# Designing an antibody Fv against a Streptomycetaceae excisionase family DNA binding protein

Target sequence: MSVMSHHGAEAAAPVLYRVTEATTVLRLSRTVIYELIRAGRLRTVTEGRTRLVPASAIADYVALLEREAGAGR

Starting Fv, numbered sequentially along each chain: VH: EVQLVESGGGLVQPGGSLRLSCAASGFTISNSDMHWVRQAPGKGLEWVASIDVENGQTSYADSVKGRFTISADTSKNTAYLQMNSLRAEDTAVYYCARDEFTDYDGDIIVILMPYWGQGTLVTVSS VL: DIQMTQSPSSLSASVGDRVTITCRASQSVLSIVAWYQQKPGKAPKLLIYSASRLQSGVPSRFSGSRSGTDFTLTISSLQPEDFATYYCQQANNGHTFGQGTKVEIK

The predicted pose of the binder on its target:
Amino acid sequence: MSVMSHHGAEAAAPVLYRVTEATTVLRLSRTVIYELIRAGRLRTVTEGRTRLVPASAIADYVALLEREAGAGR
Amino acid sequence: EVQLVESGGGLVQPGGSLRLSCAASGFTISNSDMHWVRQAPGKGLEWVASIDVENGQTSYADSVKGRFTISADTSKNTAYLQMNSLRAEDTAVYYCARDEFTDYDGDIIVILMPYWGQGTLVTVSS
Amino acid sequence: DIQMTQSPSSLSASVGDRVTITCRASQSVLSIVAWYQQKPGKAPKLLIYSASRLQSGVPSRFSGSRSGTDFTLTISSLQPEDFATYYCQQANNGHTFGQGTKVEIK
């Protein structure tokens, strides 16, 4: 049995975030979040008229940043 | 028409307090990023504080952290800057500013501070 | 903190001149840079946003460009009303204004 869980008794994180929630999760301004979306660096989906940021898109964005920092050259 | 009107500036002694107001009209601040930017006499622009009014998240320049508090009251459509422990170097014209963004039919437009108030003068002097 | 190093601090120019003002960011700010014009006693006026996009109502003689961390404001043919102080601003991480460039009549 793996003991790698670090969630404890806390509620599960959302699977979809509103843009204003993504600002809090990523610690980025609304301006930066929207620029990332426009540039294709942060993926979104739409439900009705609402733009949403999947948790997987946030993870992919963080991985992108890690690759860019690790590449150096 | 979008308008921002600052008020509450004046003369205050070092160590004193002052609250600035930024009354907004022509839009509802509840979905806005609002900013305070100051300019000391004869000097350049310096960002002071920002608030995401929708989620309440705030940020501050290091020069004012712990002394200034940005807030908003959506029922009055007004942003505020509470300034405590004022110093001579806080003397400036204080501007309120607002970002504009549109997420419309797949198009995203993000415009940095297209709207500014007229400014209100704060003088910190003994 | 991200620094925005603006140059020159001042310049003298004649009506009709091509004027170039630069800002260098100390680290990447993507294209999250704006340019403002300010006249004495007035609030700043937005000219350019997202490094190169012209704000509505701003004359087409103003343009902005980016090359890496270098940002440029160009006035292709200076007019009498363009004598002012100009500021760049990054908003990628907090907000930082350049120190300003005063454009004076020669």

All structures and binding effects here are computed predictions, not experimental measurements.

## Heavy-chain D99Q and light-chain N92L

Changing heavy-chain D to Q at position 99 and light-chain N to L at position 92 is predicted to leave binding about the same. In CDR-H3, glutamine keeps aspartate's hydrogen bond to target T31. In CDR-L3, leucine packs against target V32, which asparagine only grazed. Neither substitution is kept.

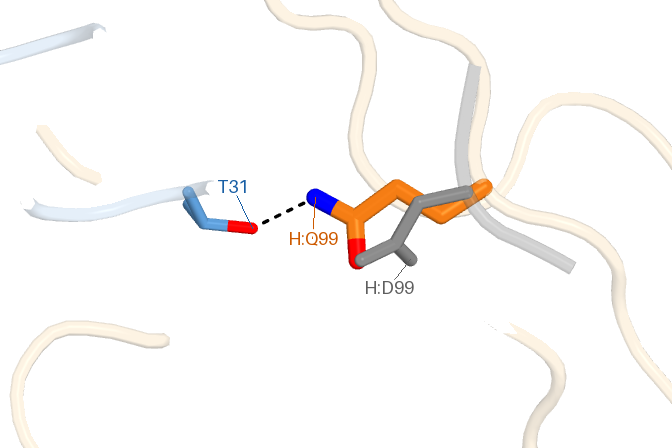
Heavy-chain D99Q beside target T31, with the old side chain gray, the new one orange and target residues blue. In every panel, a dashed line is a polar contact in that particular model; the discussion ignores those that don't recur across predictions.

## Heavy-chain N31I and D103E, light-chain R53K

Heavy-chain N to I at position 31 and D to E at position 103, with light-chain R to K at position 53, are predicted to impair binding. Isoleucine loses a backbone hydrogen bond to target R30. Glutamate keeps the salt bridge to target R51 but leaves Y34. Lysine avoids a like-charge approach to target R38, apparently without compensating.

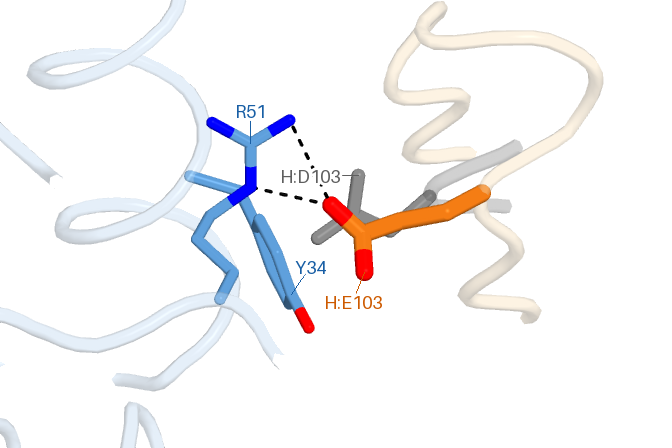
Heavy-chain D103E with target Y34 and R51.

## Heavy-chain D33Q and D99L

Heavy-chain D to Q at position 33 plus D to L at position 99 is predicted to impair binding severely. The aspartates supplied a salt bridge to target R30 and a hydrogen bond to T31, which leucine's side chain cannot make. No reliable pose emerges to show which change matters.

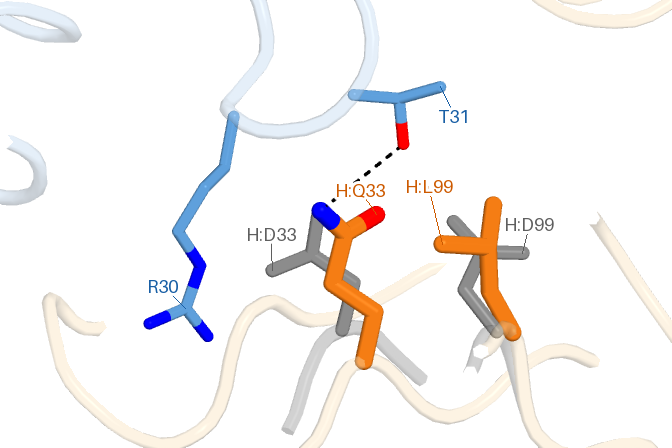
Heavy-chain D33Q and D99L with target R30 and T31.

## Heavy-chain D99H, D103N and V110W

This variant changes heavy-chain D to H at position 99, D to N at position 103 and V to W at position 110, and is predicted to impair binding greatly. Its placement is uncertain. Asparagine lacks the charge that paired with target R51, and tryptophan may crowd T31 and Y34, where valine fitted.

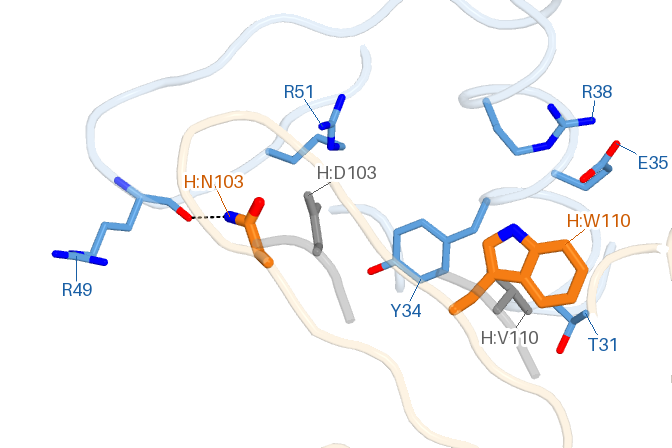
Heavy-chain V110W and D103N near target T31, Y34 and R51.

## Heavy-chain D99E

On its own, heavy-chain D to E at position 99 is predicted to impair binding. The hydrogen bond to target T31 survives. Heavy-chain Q57 gains one to target T23, while light-chain S50 loses its bond to target E35, suggesting that the longer side chain shifts the interface.

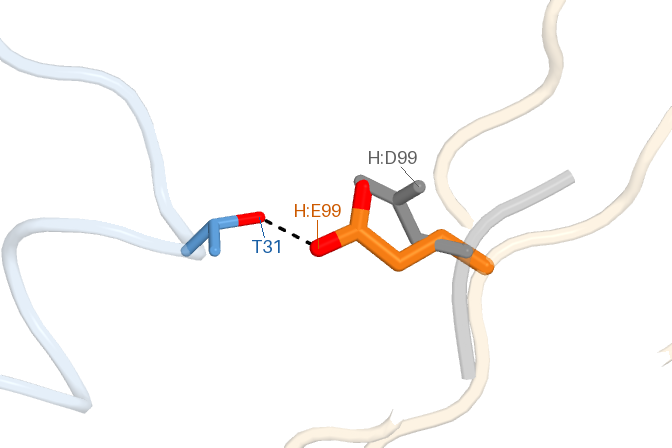
Heavy-chain D99E with target T31.

## Light-chain I32K

Light-chain I to K at position 32, in CDR-L1, is predicted to impair binding sharply and yields no dependable pose. Isoleucine packed against target V32 and E35. Although lysine could in principle pair with E35, this site seems to need nonpolar packing more.

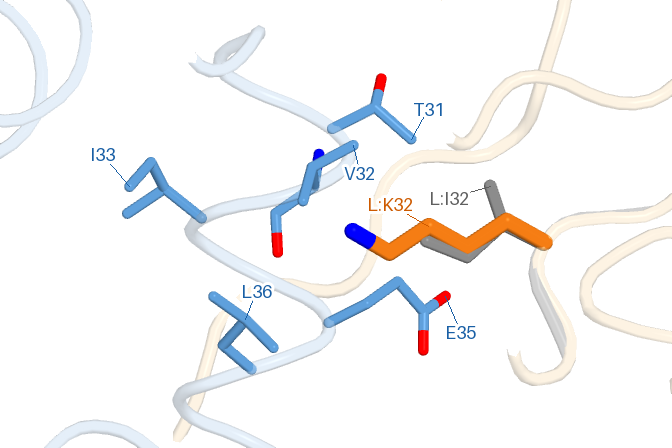
Light-chain I32K, overlaid on the earlier design's pose, near target V32 and E35.

## Heavy-chain S32R, G106S and I109D

Predicted binding hardly changes with heavy-chain S to R at position 32, G to S at position 106 and I to D at position 109. These positions touch the target lightly at most, before or after. Heavy-chain D103 gains a hydrogen bond to target Y34, while heavy-chain N31 loses its bond to target R30. The starting design stays.

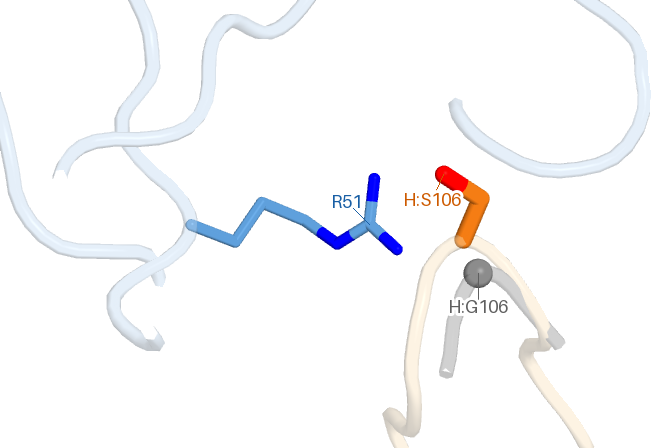
Heavy-chain G106S with target R51.

## Heavy-chain D103Q and light-chain S50W

Together, heavy-chain D to Q at position 103 and light-chain S to W at position 50 are predicted to impair binding markedly. No pose can be trusted. Glutamine cannot keep the salt bridge to target R51, and tryptophan may be too large where serine hydrogen-bonded to target E35.

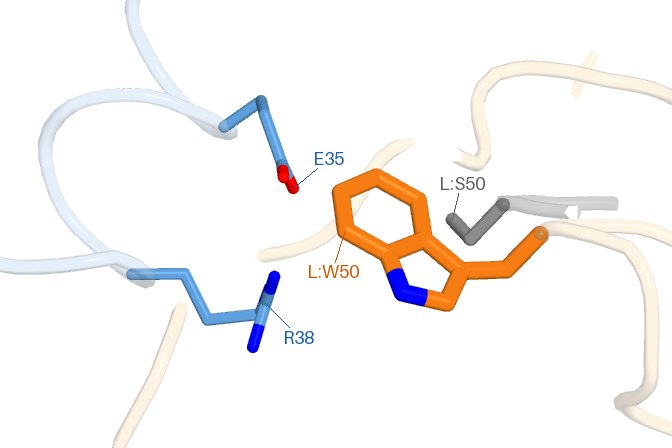
Light-chain S50W with target E35 and R38.

## Heavy-chain S32D and D99R

Heavy-chain S to D at position 32 with D to R at position 99 is predicted to impair binding. Position 32 still only brushes target R30. The new arginine hydrogen-bonds to target T31 but brings positive charge near R30, probably a cost. Heavy-chain N55 also loses its bond to the target T20 backbone.

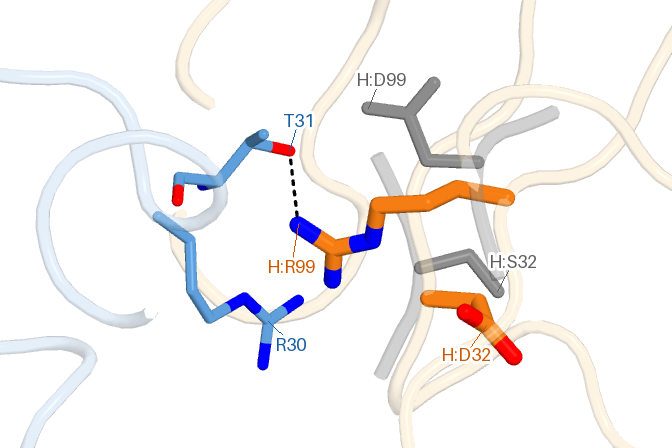
Heavy-chain D99R and S32D with target R30 and T31.

## Heavy-chain D33Q and I108V, light-chain N92Y

Heavy-chain D to Q at position 33 and I to V at position 108, with light-chain N to Y at position 92, are predicted to improve binding. Glutamine trades the salt bridge with target R30 for a hydrogen bond to T31, which heavy-chain D99 gives up. Valine retains packing on target Y34, I37 and R51, and tyrosine adds packing on V32.

The gain comes despite lost contacts from heavy-chain N55 to target T20 and heavy-chain D103 to target Y34. No substitution can be credited alone, and all three enter the best design so far.

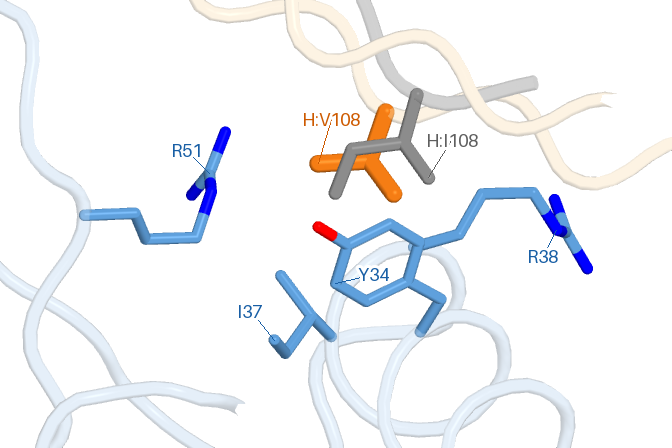
Heavy-chain I108V with target Y34, I37, R38 and R51.

## Heavy-chain D52S, D103Y and V108P

Changing heavy-chain D to S at position 52, D to Y at position 103 and V to P at position 108 is predicted to impair binding. Salt bridges to target R30 and R51 disappear, and proline packs on Y34 and I37 but misses R51. New packing of light-chain L30 on target E35 seems insufficient compensation.

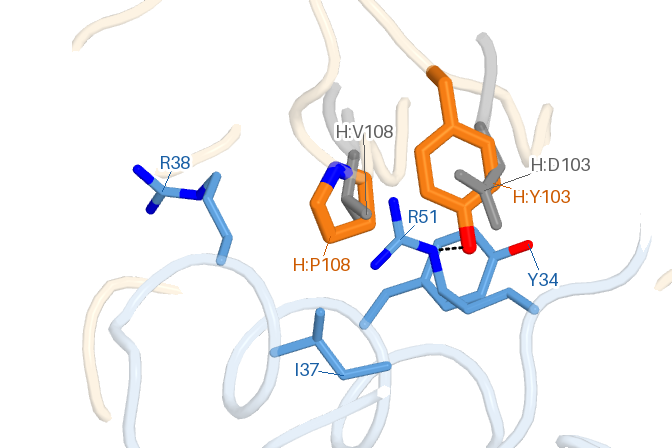
Heavy-chain V108P and D103Y with target Y34, I37, R38 and R51.

## Heavy-chain D107L and light-chain A91I

Heavy-chain D to L at position 107 and light-chain A to I at position 91 are predicted to impair binding. Position 107 remains marginal to target R51. Isoleucine packs on target T31, which alanine only skimmed. Heavy-chain Q33 loses its bond to that threonine and heavy-chain V108 leaves target I37. Hydrogen bonds form elsewhere, so the contacts give no clear explanation.

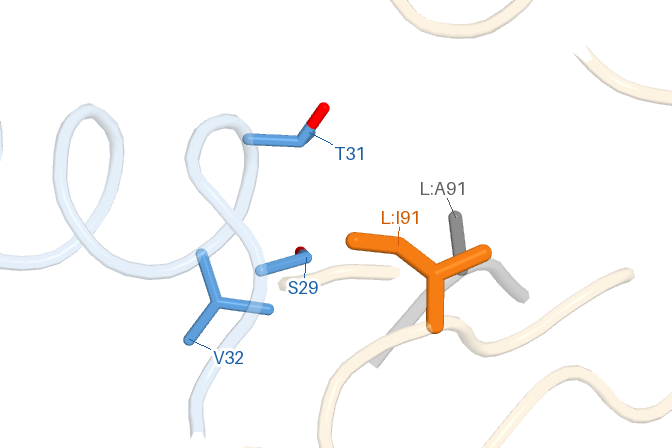
Light-chain A91I with target S29, T31 and V32.

## Heavy-chain T102N and I109S

Heavy-chain T to N at position 102 and I to S at position 109 are predicted to improve binding, and both join the best design so far. These CDR-H3 positions go from no stable contact to a faint touch on target Y34. That hardly explains the gain, which might reflect loop shape.

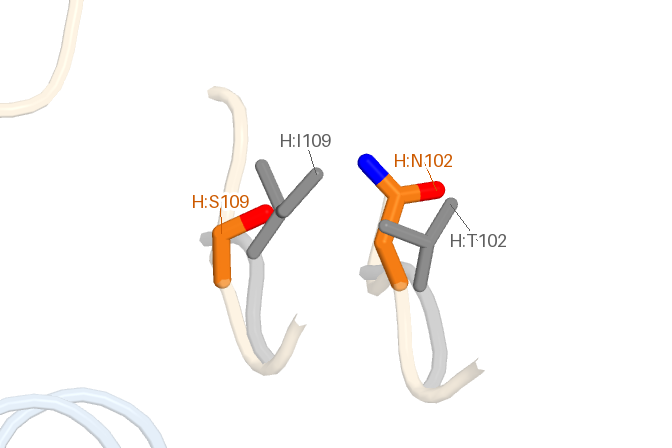
Heavy-chain T102N and I109S, with no target residue close enough to draw.

## Heavy-chain N31W, S32D and D52W

Heavy-chain N to W at position 31, S to D at position 32 and D to W at position 52 are predicted to impair binding heavily. Position 32 stays peripheral. Heavy-chain W52 packs on target T20, T23 and R30, but R30 loses a salt bridge and its hydrogen bond from position 31. Heavy-chain N55 also lets go of target T23. Bulk appears a poor replacement for these polar contacts.

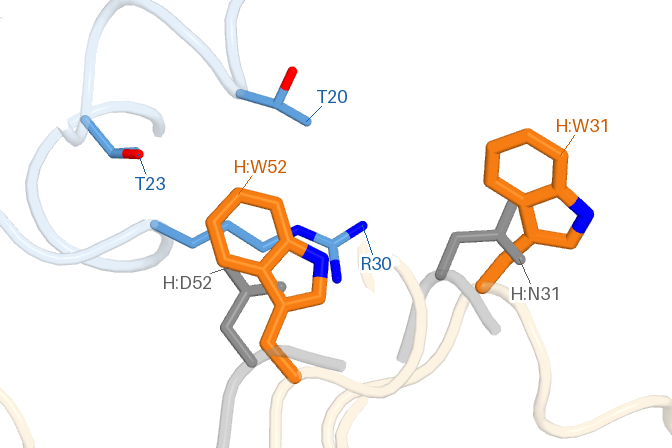
Heavy-chain D52W and N31W with target T20, T23 and R30.

## Heavy-chain V108D

Heavy-chain V to D at position 108 is predicted to impair binding. Aspartate gains a salt bridge to target R51 and keeps I37, but loses Y34. Heavy-chain D103 shifts its packing from target R51 to Y34, and heavy-chain F101 stops packing on target T31. Nonpolar contact seems worth more here than another charge pair.

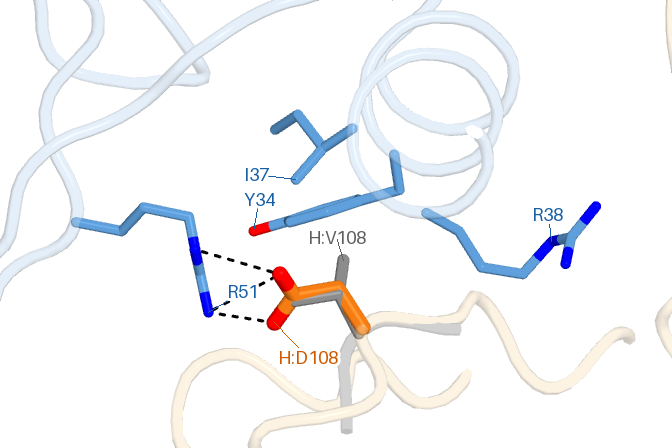
Heavy-chain V108D with target Y34, I37, R38 and R51.

## Light-chain S50I

Light-chain S to I at position 50 is predicted to improve binding and is carried forward. By now this CDR-L2 serine has no lasting target contact, whereas isoleucine packs against target R38. Arginine's long carbon chain plausibly suits a medium-sized nonpolar partner.

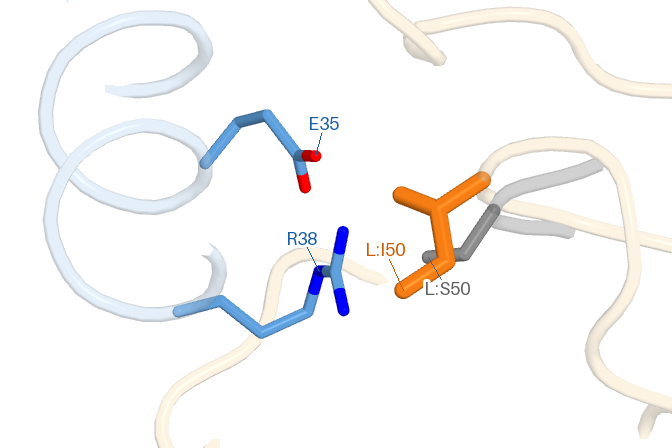
Light-chain S50I with target E35 and R38.

## Heavy-chain D99R, F101I and D103S

Heavy-chain D to R at position 99, F to I at position 101 and D to S at position 103 are predicted to impair binding drastically, leaving the pose unresolved. The variant removes the ring that packed on target R30, T31 and Y34 and the acid paired with R51, and may again put positive charge near R30.

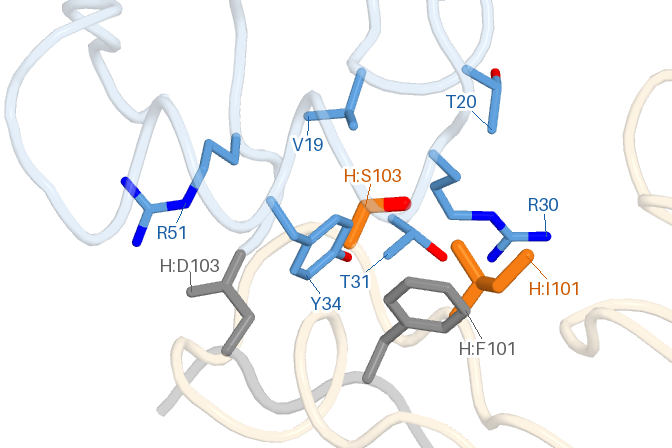
Heavy-chain D103S and F101I, overlaid on the earlier design's pose, near target R30, T31, Y34 and R51.

## Heavy-chain V110Y and L112D

Heavy-chain V to Y at position 110 with L to D at position 112 is predicted to impair binding. Tyrosine packs on target T31 as valine did, while aspartate loses leucine's light touch there. These small contact changes leave the cause unclear.

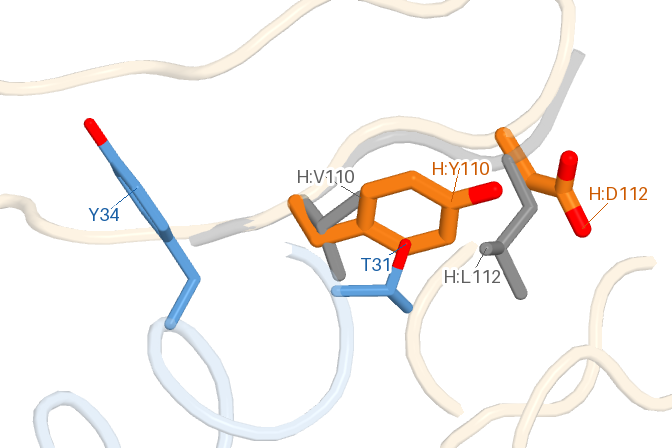
Heavy-chain V110Y and L112D with target T31 and Y34.

## The final design

The best design overall carries heavy-chain D33Q, T102N, I108V and I109S and light-chain S50I and N92Y. It is predicted to bind far better than the start, with a confidently modelled interface.

Final sequence: VH: EVQLVESGGGLVQPGGSLRLSCAASGFTISNSQMHWVRQAPGKGLEWVASIDVENGQTSYADSVKGRFTISADTSKNTAYLQMNSLRAEDTAVYYCARDEFNDYDGDVSVILMPYWGQGTLVTVSS VL: DIQMTQSPSSLSASVGDRVTITCRASQSVLSIVAWYQQKPGKAPKLLIYIASRLQSGVPSRFSGSRSGTDFTLTISSLQPEDFATYYCQQAYNGHTFGQGTKVEIK

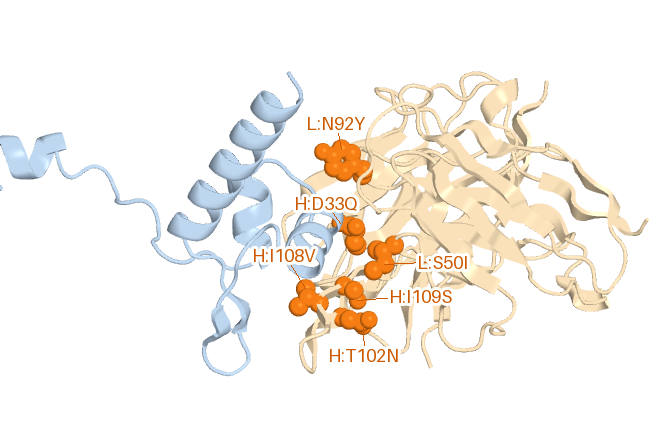
The final complex, with the target pale blue, the binder pale orange and side chains that differ from the start as orange spheres.

## What this target wants from a binder

The predictions favor acids at heavy-chain positions 52 and 54 facing target R30, and aspartate at heavy-chain 103 facing target R51. Every variant replacing heavy-chain D52 or D103 fares worse, though always alongside other substitutions. Heavy-chain N31, Q33 and N55 supply hydrogen bonds to target R30, T31 and T23, respectively.

Across the target's helical surface from T31 to R38, the predictions favor packing: an aromatic ring at heavy-chain 101, compact valines at heavy-chain 108 and 110, isoleucines at light-chain 32 and 50, and tyrosine at light-chain 92.

They disfavor lysine at light-chain 32, aspartate at heavy-chain 108 and glutamate at heavy-chain 99. With less certainty, because other substitutions came along, they also argue against arginine at heavy-chain 99 and large rings at heavy-chain 52, heavy-chain 110 or light-chain 50.